The target was a NIPSNAP family protein from Pseudomonas gingeri.

Target sequence: MITCHVKYVIDPYQLADFEAYSRAWIRIVERLGGTHHGYFLPSEGASNIAYCLFSFASLADYESYRHIALTDPESAALVASVMEKKFILSYERSFMRPLLP

Starting nanobody, numbered sequentially along its chain: QVQLVESGGGSVQAGGSLRLSCAASGYIHSLNVMGWFRQAPGKEREGVAALETGFGLTYYADSVKGRFTVSLDNAKNTVYLQMNSLKPEDTALYYCAASSQWYWPEEYEKLKFYWGQGTQVTVSA

This is the structural model for those sequences.
């Protein structure tokens, strides 16, 4: 099992748009065979930092997901929203070994 | 650790074509931006073209739009730069670059890149 970690820098005045984006991605990842562990949104501390975590059985499964996601119509609509409203300022993706209960 | 190895450079007459390749190896799945920079003698390094894989975006410098095409072969973890209608002004050392970060293109100076060694492209009149 491999876990994808994404750190986002977001526009703190557009949290609602990021939240809608995030809820849609939870559904998309699970539809495409992943296990989504959730988005973690600003509360106390930095007002513009969010994280998400989702897992696949292997990096090969992640690669298949990535390929399908890039051409998926729901994904395309979400990308269009980011391009229009610019609520995501930057991101960084890394892969982690999960240590779960 | 990420290693980037460029190939496909050489000499060509103006109007000609070349295809550059960059093979990535190591911890490559976190790479979200892959692309090409160039540096001509006496000039600063400049961005040429890039792919961003999270949103599926491409970027081209104005000087190469319509002539250059960046593409990615995920199976081989190789990014290509197809260079058509080459001009003497395209003469430079071309570098492959990759990052696990993404910013909007106007902020690319903030990115931390892994770099290849460079491959020379020479375009004669």

Every complex described here was modeled, so the binding outcomes are predictions rather than measurements.

## Mutant 1

We begin with two mutations in the binder's CDR2, E to A at position 52 and G to S at position 54. Both original residues hydrogen-bonded to target Y91, the glycine through its backbone. The result was a large predicted loss, with no reliable pose. Removing the glutamate's bonding group or crowding the loop may have been responsible.

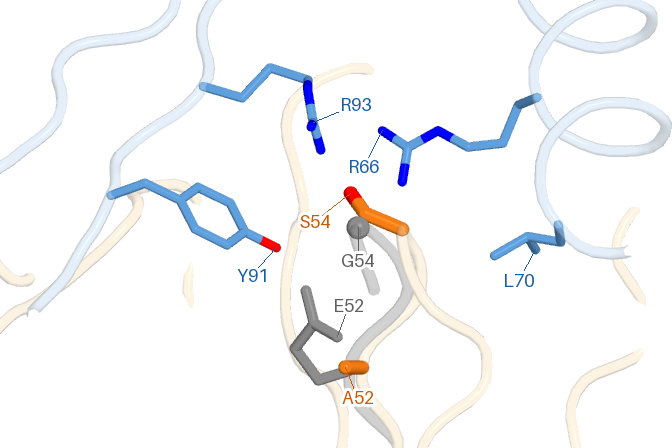
E52A and G54S overlaid on the earlier pose near target R66, Y91 and R93, with old side chains gray, new ones orange and target residues blue. In every panel, a dashed line is a polar contact in that particular model; the discussion ignores those that don't recur across predictions.

## Mutant 2

Next came F to L at position 55 and Y to F at position 103, in CDR3. The phenylalanine had nestled among target V79, V82, M83, I88 and Y91, while the tyrosine rested on target S90. Predicted affinity fell sharply, and the model could not place the binder convincingly. Leucine may have underfilled that hydrophobic patch.

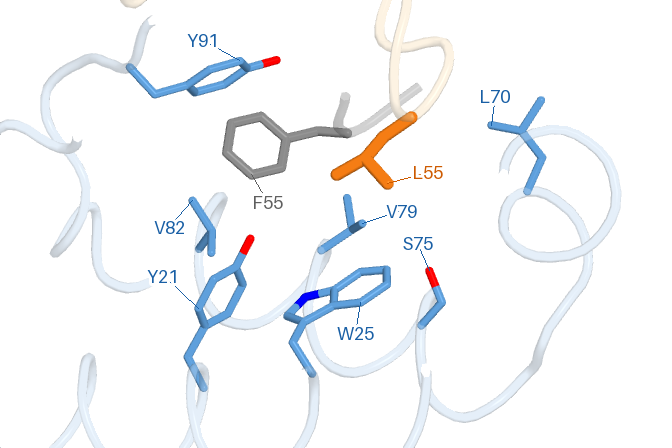
F55L near target V79, V82 and Y91.

## Mutant 3

This mutant combined T to D at position 53 with W to Y at position 104. The threonine's backbone bonded to target R66; the tryptophan covered target V82, M83, K86 and L89 and bonded to I88's backbone. It outperformed the starting design in silico and became the incumbent. Both bonds survived, and the aspartate added a salt bridge to target R93, plausibly suiting this arginine-bearing surface. The tyrosine traded packing on target V82 for I88, while binder E52 and G54 let go of target Y91.

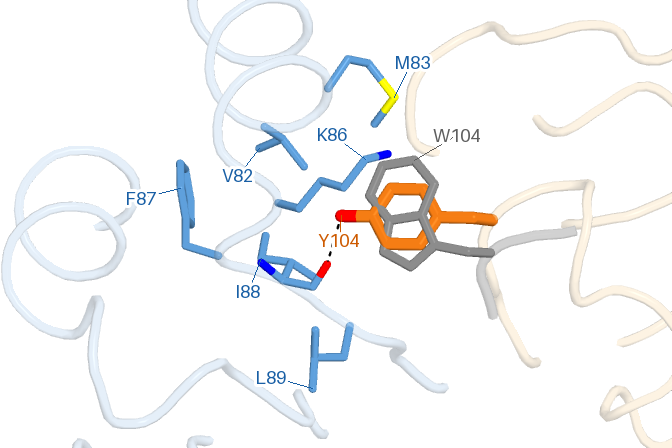
W104Y near target M83, K86, I88 and L89.

## Mutant 4

Here we had F to L at position 55, L to V at position 57 and Y to H at position 104. All three incumbent residues touched target M83. The mutant was far inferior by the score and lacked a dependable pose. Each replacement was smaller, so together they probably left too little nonpolar surface against the target's helix.

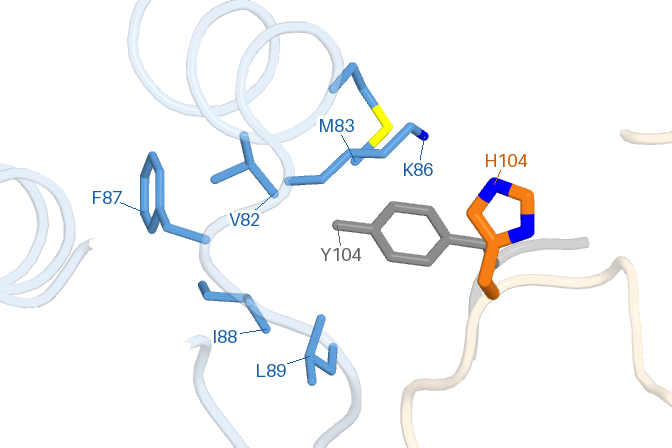
Y104H overlaid on the earlier pose near target M83, K86 and I88.

## Mutant 5

The mutations were L to Q at position 31 in CDR1, Y to W at position 104 and E to K at position 107. The leucine's backbone bonded to target R93, the tyrosine held target I88, and the glutamate grazed target L89. A large predicted loss followed. Glutamine lost the backbone bond, tryptophan resumed its original contacts, and lysine found no steady partner. Its positive charge may have been unwelcome near target K86.

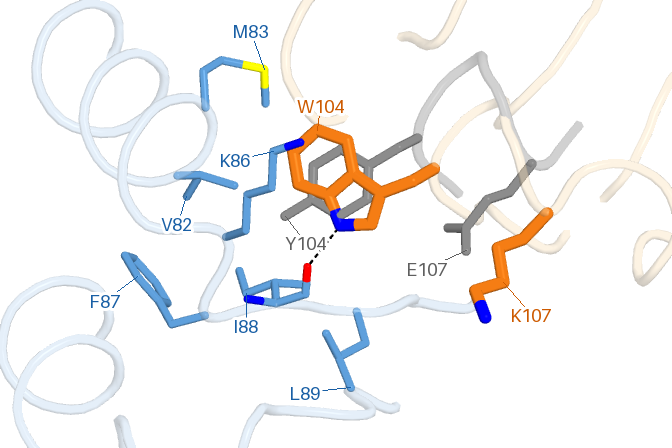
Y104W and E107K near target K86, I88 and L89.

## Mutant 6

Now consider H to Y at position 29 with G to F at position 54. The histidine lay against target L59, E63 and F95 and hydrogen-bonded to E63; the glycine's backbone bonded to target R66. Predicted affinity fell. Tyrosine kept the packing, and phenylalanine reached target V6, Y8 and Y91, but both hydrogen bonds vanished. Extra packing apparently did not compensate.

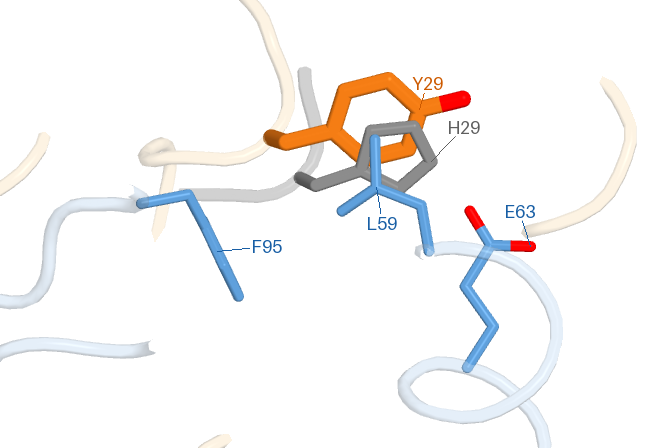
H29Y near target L59, E63 and F95.

## Mutant 7

S to G at position 100 accompanied Y to L at position 104. The serine bonded to target E92 and to R93's backbone, and the tyrosine to target I88's backbone. This pair badly underperformed in silico, leaving the pose uncertain. Leucine lacks a hydrogen-bonding side chain, and glycine may have loosened CDR3.

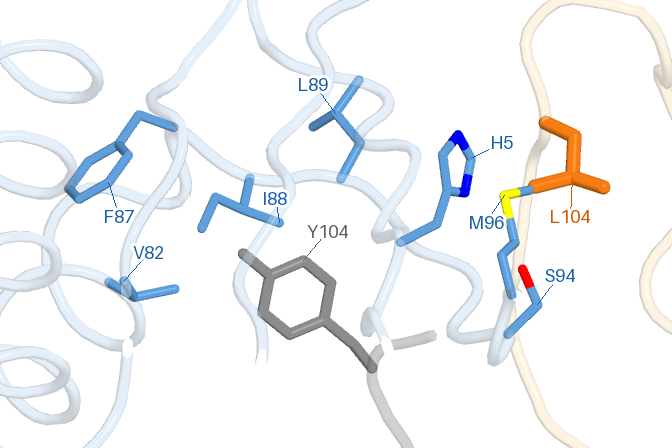
Y104L overlaid on the earlier pose near target V82, I88 and L89.

## Mutant 8

Then came S to R at position 30, which touched target F95, and Y to W at position 104, which packed around target I88. The mutant was inferior by the score. Arginine formed a salt bridge with target E63, yet binder L31 and S100 lost their backbone bonds to target R93. The new charge pair may not have repaid that rearrangement.

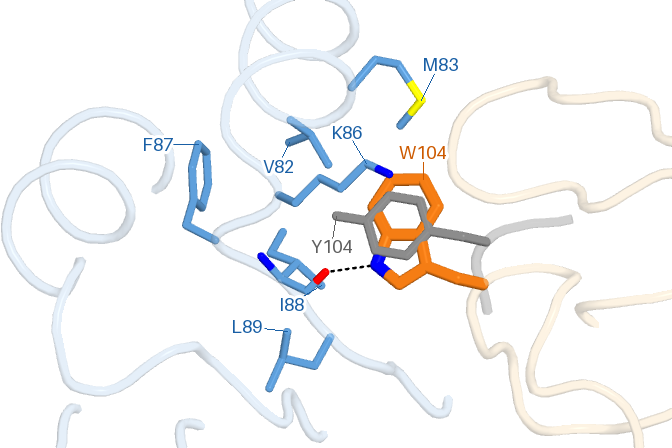
Y104W near target V82, M83, K86 and L89.

## Mutant 9

This one paired N to W at position 32 with S to Q at position 100. The asparagine contacted target Y91 and R93, and the serine target E92 and R93. Predicted affinity dropped steeply, and no credible pose emerged. Tryptophan may have been too bulky beside this target strand.

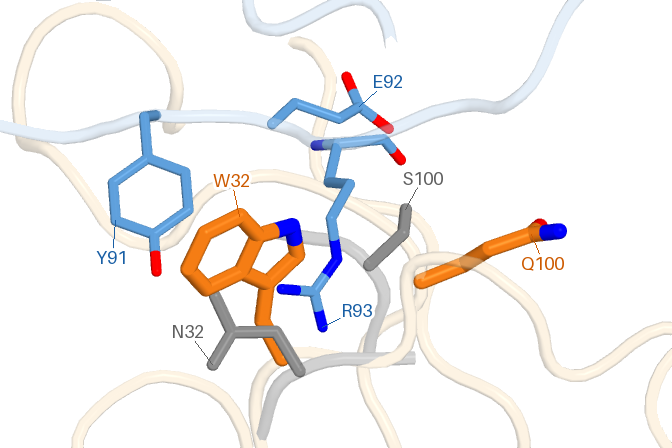
N32W and S100Q overlaid on the earlier pose near target Y91, E92 and R93.

## Mutant 10

Two glycines went in, S to G at position 30 and D to G at position 53. The serine had touched target F95, and the aspartate had engaged target R66 and R93. The predicted loss was large. Position 30 now only brushed the target, while position 53 kept its backbone bond but lost its salt bridge, suggesting that the negative charge mattered.

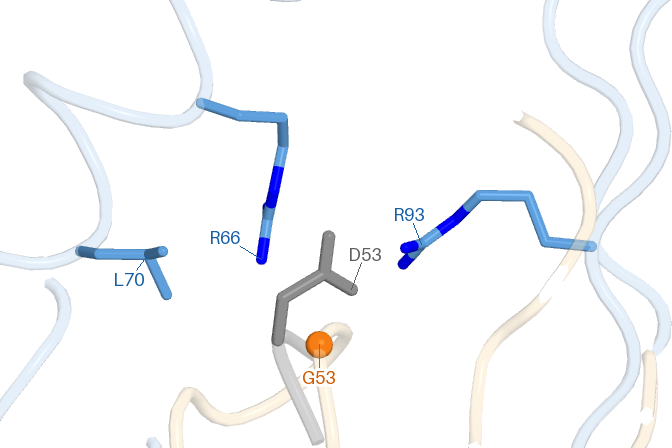
D53G near target R66, L70 and R93.

## Mutant 11

Three mutations arrived together: N to L at position 32, L to Q at position 57 and Y to R at position 103. The old residues touched target Y91 and R93, M83, and S90, respectively. They produced a predicted gain, and all were carried forward. Leucine spread across target Y91, E92 and R93, the other two kept their partners, and binder D53 added a salt bridge to target R66. Better seating along the strand was a plausible cause, though no mutation could be credited alone.

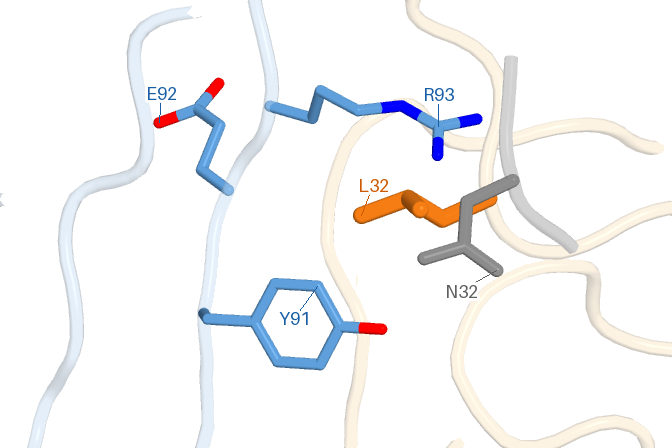
N32L near target Y91, E92 and R93.

## Mutant 12

Next were F to Y at position 55, which sat on target V79, V82, M83 and Y91, and R to K at position 103, which sat on target S90. Predicted affinity stayed about level, so the incumbent remained. Tyrosine kept the packing and bonded to target Y21, while lysine made only glancing contact. Preserving the ring and the charge apparently sufficed.

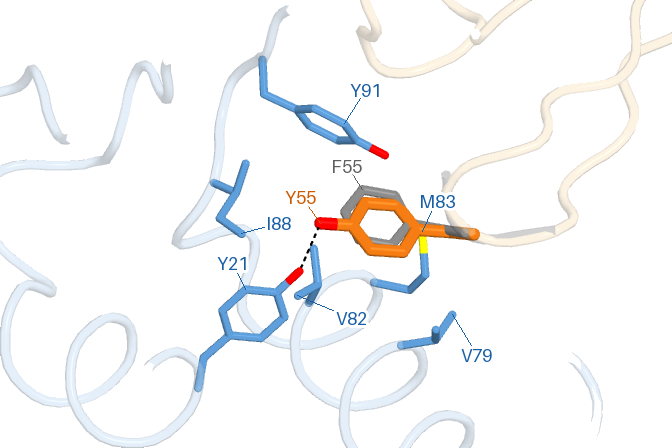
F55Y near target Y21, V79, M83 and Y91.

## Mutant 13

We turn to E to F at position 52, by then without a steady target contact, and S to R at position 100, which bonded to target E92 and R93. Predicted affinity rose, making this the incumbent. Neither new side chain engaged the target firmly, so their contacts did not explain the gain. The effect may have been indirect: binder F55 shifted toward target L70 and S75, and binder D53 bonded to target Y91, although several backbone bonds disappeared.

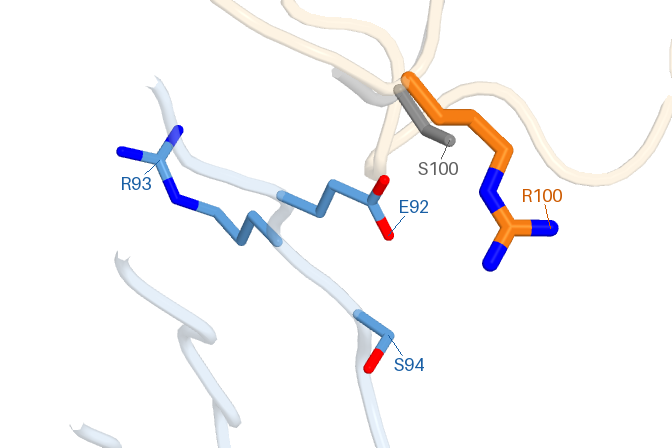
S100R near target E92, R93 and S94.

## Mutant 14

H to R at position 29 came with W to I at position 102. The histidine bonded to target E63; the tryptophan lay over target S90 and Y91, pairing with Y91 backbone to backbone. The mutant underperformed heavily in silico. Arginine failed to engage target E63 despite its complementary charge, and isoleucine kept the backbone pairing but lost target S90. Both original rings probably fitted better.

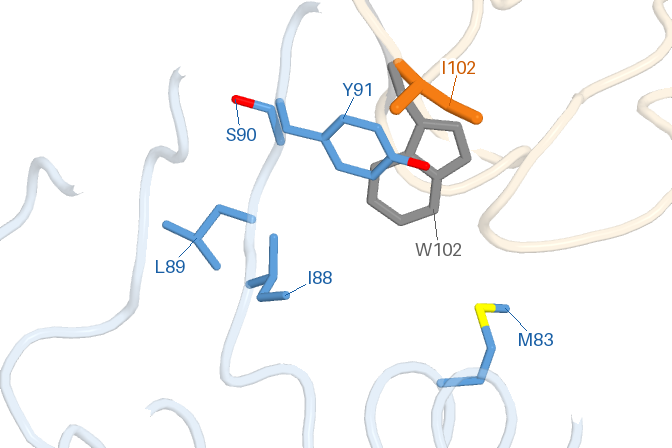
W102I near target L89, S90 and Y91.

## Mutant 15

Here G to Q at position 54 joined F to Y at position 55. The glycine skimmed target R66 and L70, and the phenylalanine covered target A69, L70, S75, A76 and V79. The result was comparable by the score and was not kept. Glutamine reached target Y91, and tyrosine bonded to target S75 but lost both alanines, so the changes may have canceled out.

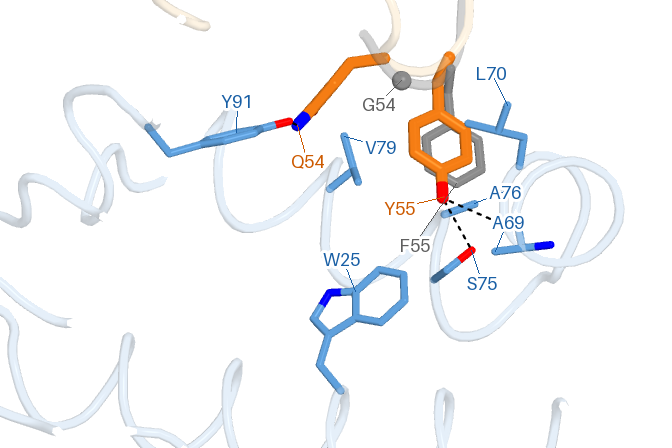
F55Y and G54Q near target L70, S75, V79 and Y91.

## Mutant 16

This mutant carried S to N at position 30, L to G at position 32 and Y to E at position 104. The serine was peripheral, the leucine covered target Y91 through R93, and the tyrosine lay among target V82, M83, K86, I88 and L89. Predicted affinity plunged, with no trustworthy pose. Two packing sites were probably sacrificed at once.

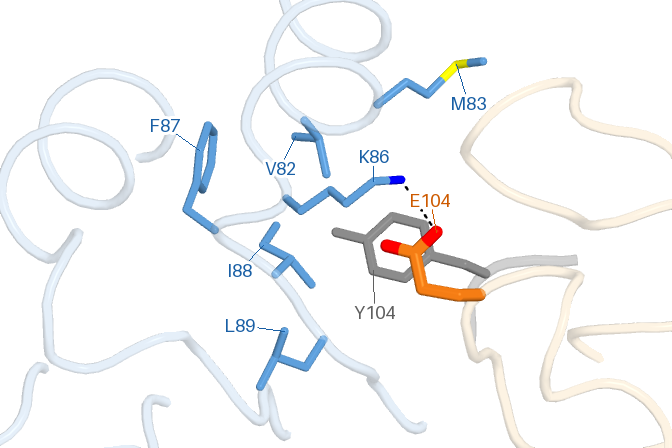
Y104E near target V82, M83, K86 and I88.

## Mutant 17

R to Y at position 103, which grazed target L89 and S90, was combined with Y to L at position 104, which bonded to target I88's backbone. The mutant was greatly inferior by the score, and its placement was unresolved. Earlier incumbents had tolerated Y103, making the missing ring at 104 the likelier cause.

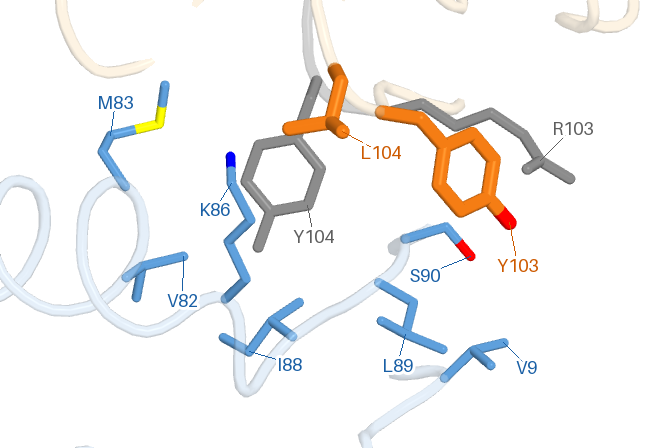
Y104L and R103Y overlaid on the earlier pose near target I88, L89 and S90.

## Mutant 18

Then we had S to M at position 30, which brushed target R93, S94 and F95, and Q to L at position 57, which touched target M83. There was no appreciable predicted change, and the incumbent stood. Methionine stayed marginal and leucine kept the same partner, suggesting some latitude at both positions.

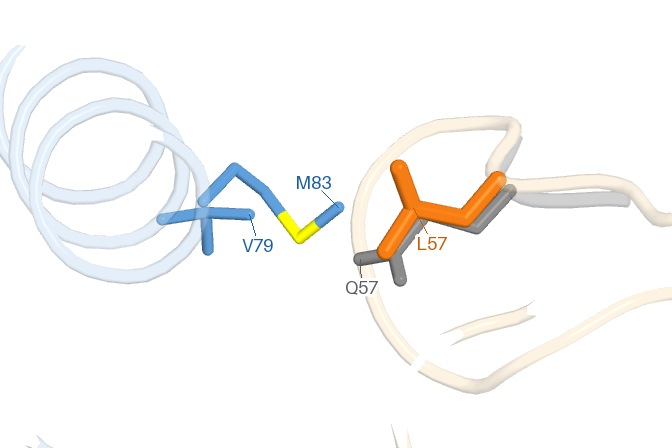
Q57L near target V79 and M83.

## Mutant 19

Within CDR3, the mutations were R to S at position 100, W to F at position 102 and Y to W at position 104. The old residues respectively grazed target Y91 through R93, covered S90 and Y91, and packed from V82 to L89. The mutant underperformed in silico. Serine regained its hydrogen bonds, but phenylalanine lost target S90 and tryptophan lost packing on target I88 and L89, which probably outweighed them.

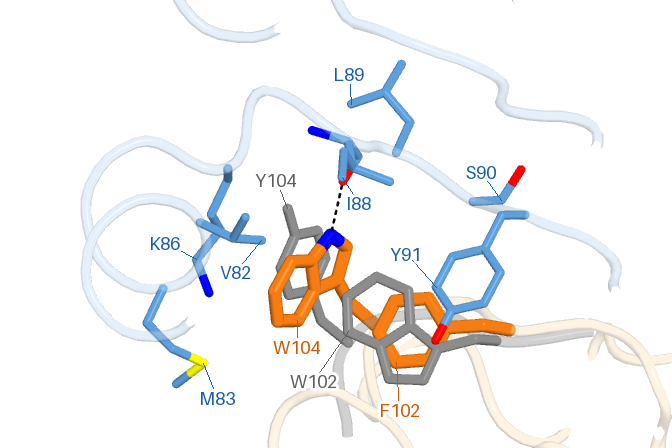
Y104W and W102F near target I88, L89, S90 and Y91.

## What the predictions favored

The best design was mutant 13, which also carried the mutations of mutants 3 and 11. It showed a large predicted gain over the start, with a confidently modeled interface.

Final sequence: QVQLVESGGGSVQAGGSLRLSCAASGYIHSLLVMGWFRQAPGKEREGVAALFDGFGQTYYADSVKGRFTVSLDNAKNTVYLQMNSLKPEDTALYYCAASRQWRYPEEYEKLKFYWGQGTQVTVSA

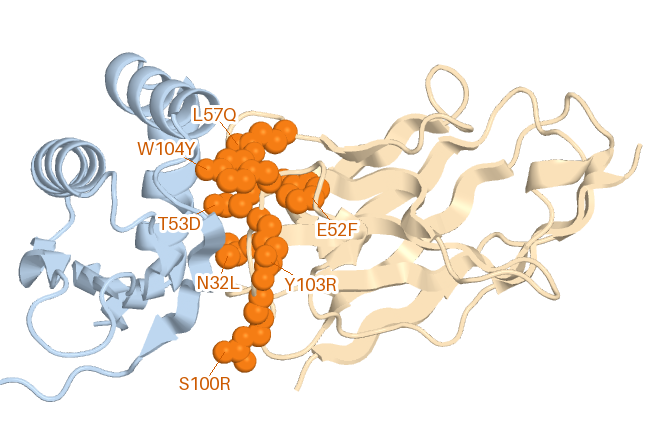
The final complex, with the target pale blue, the binder pale orange and side chains differing from the start as orange spheres.

The predictions favored aromatic binder residues at three sites: phenylalanine or tyrosine at 55 against the target's helical surface, tryptophan at 102 along target S90 and Y91, and tyrosine at 104 reaching target I88's backbone. Around them, the preferred design had histidine at 29 bonding to target E63, leucine at 32 on the strand, and aspartate at 53 between target R66 and R93. Binder Q57 touched target M83, and binder E106 paired with target K86.

The models argued against leucine at 55, smaller residues at 102 or 104, replacing the histidine at 29, tryptophan or glycine at 32, and losing the charge at 53. Since mutations always came in groups, these preferences remained inferences, and an added hydrogen bond or salt bridge did not guarantee a predicted gain.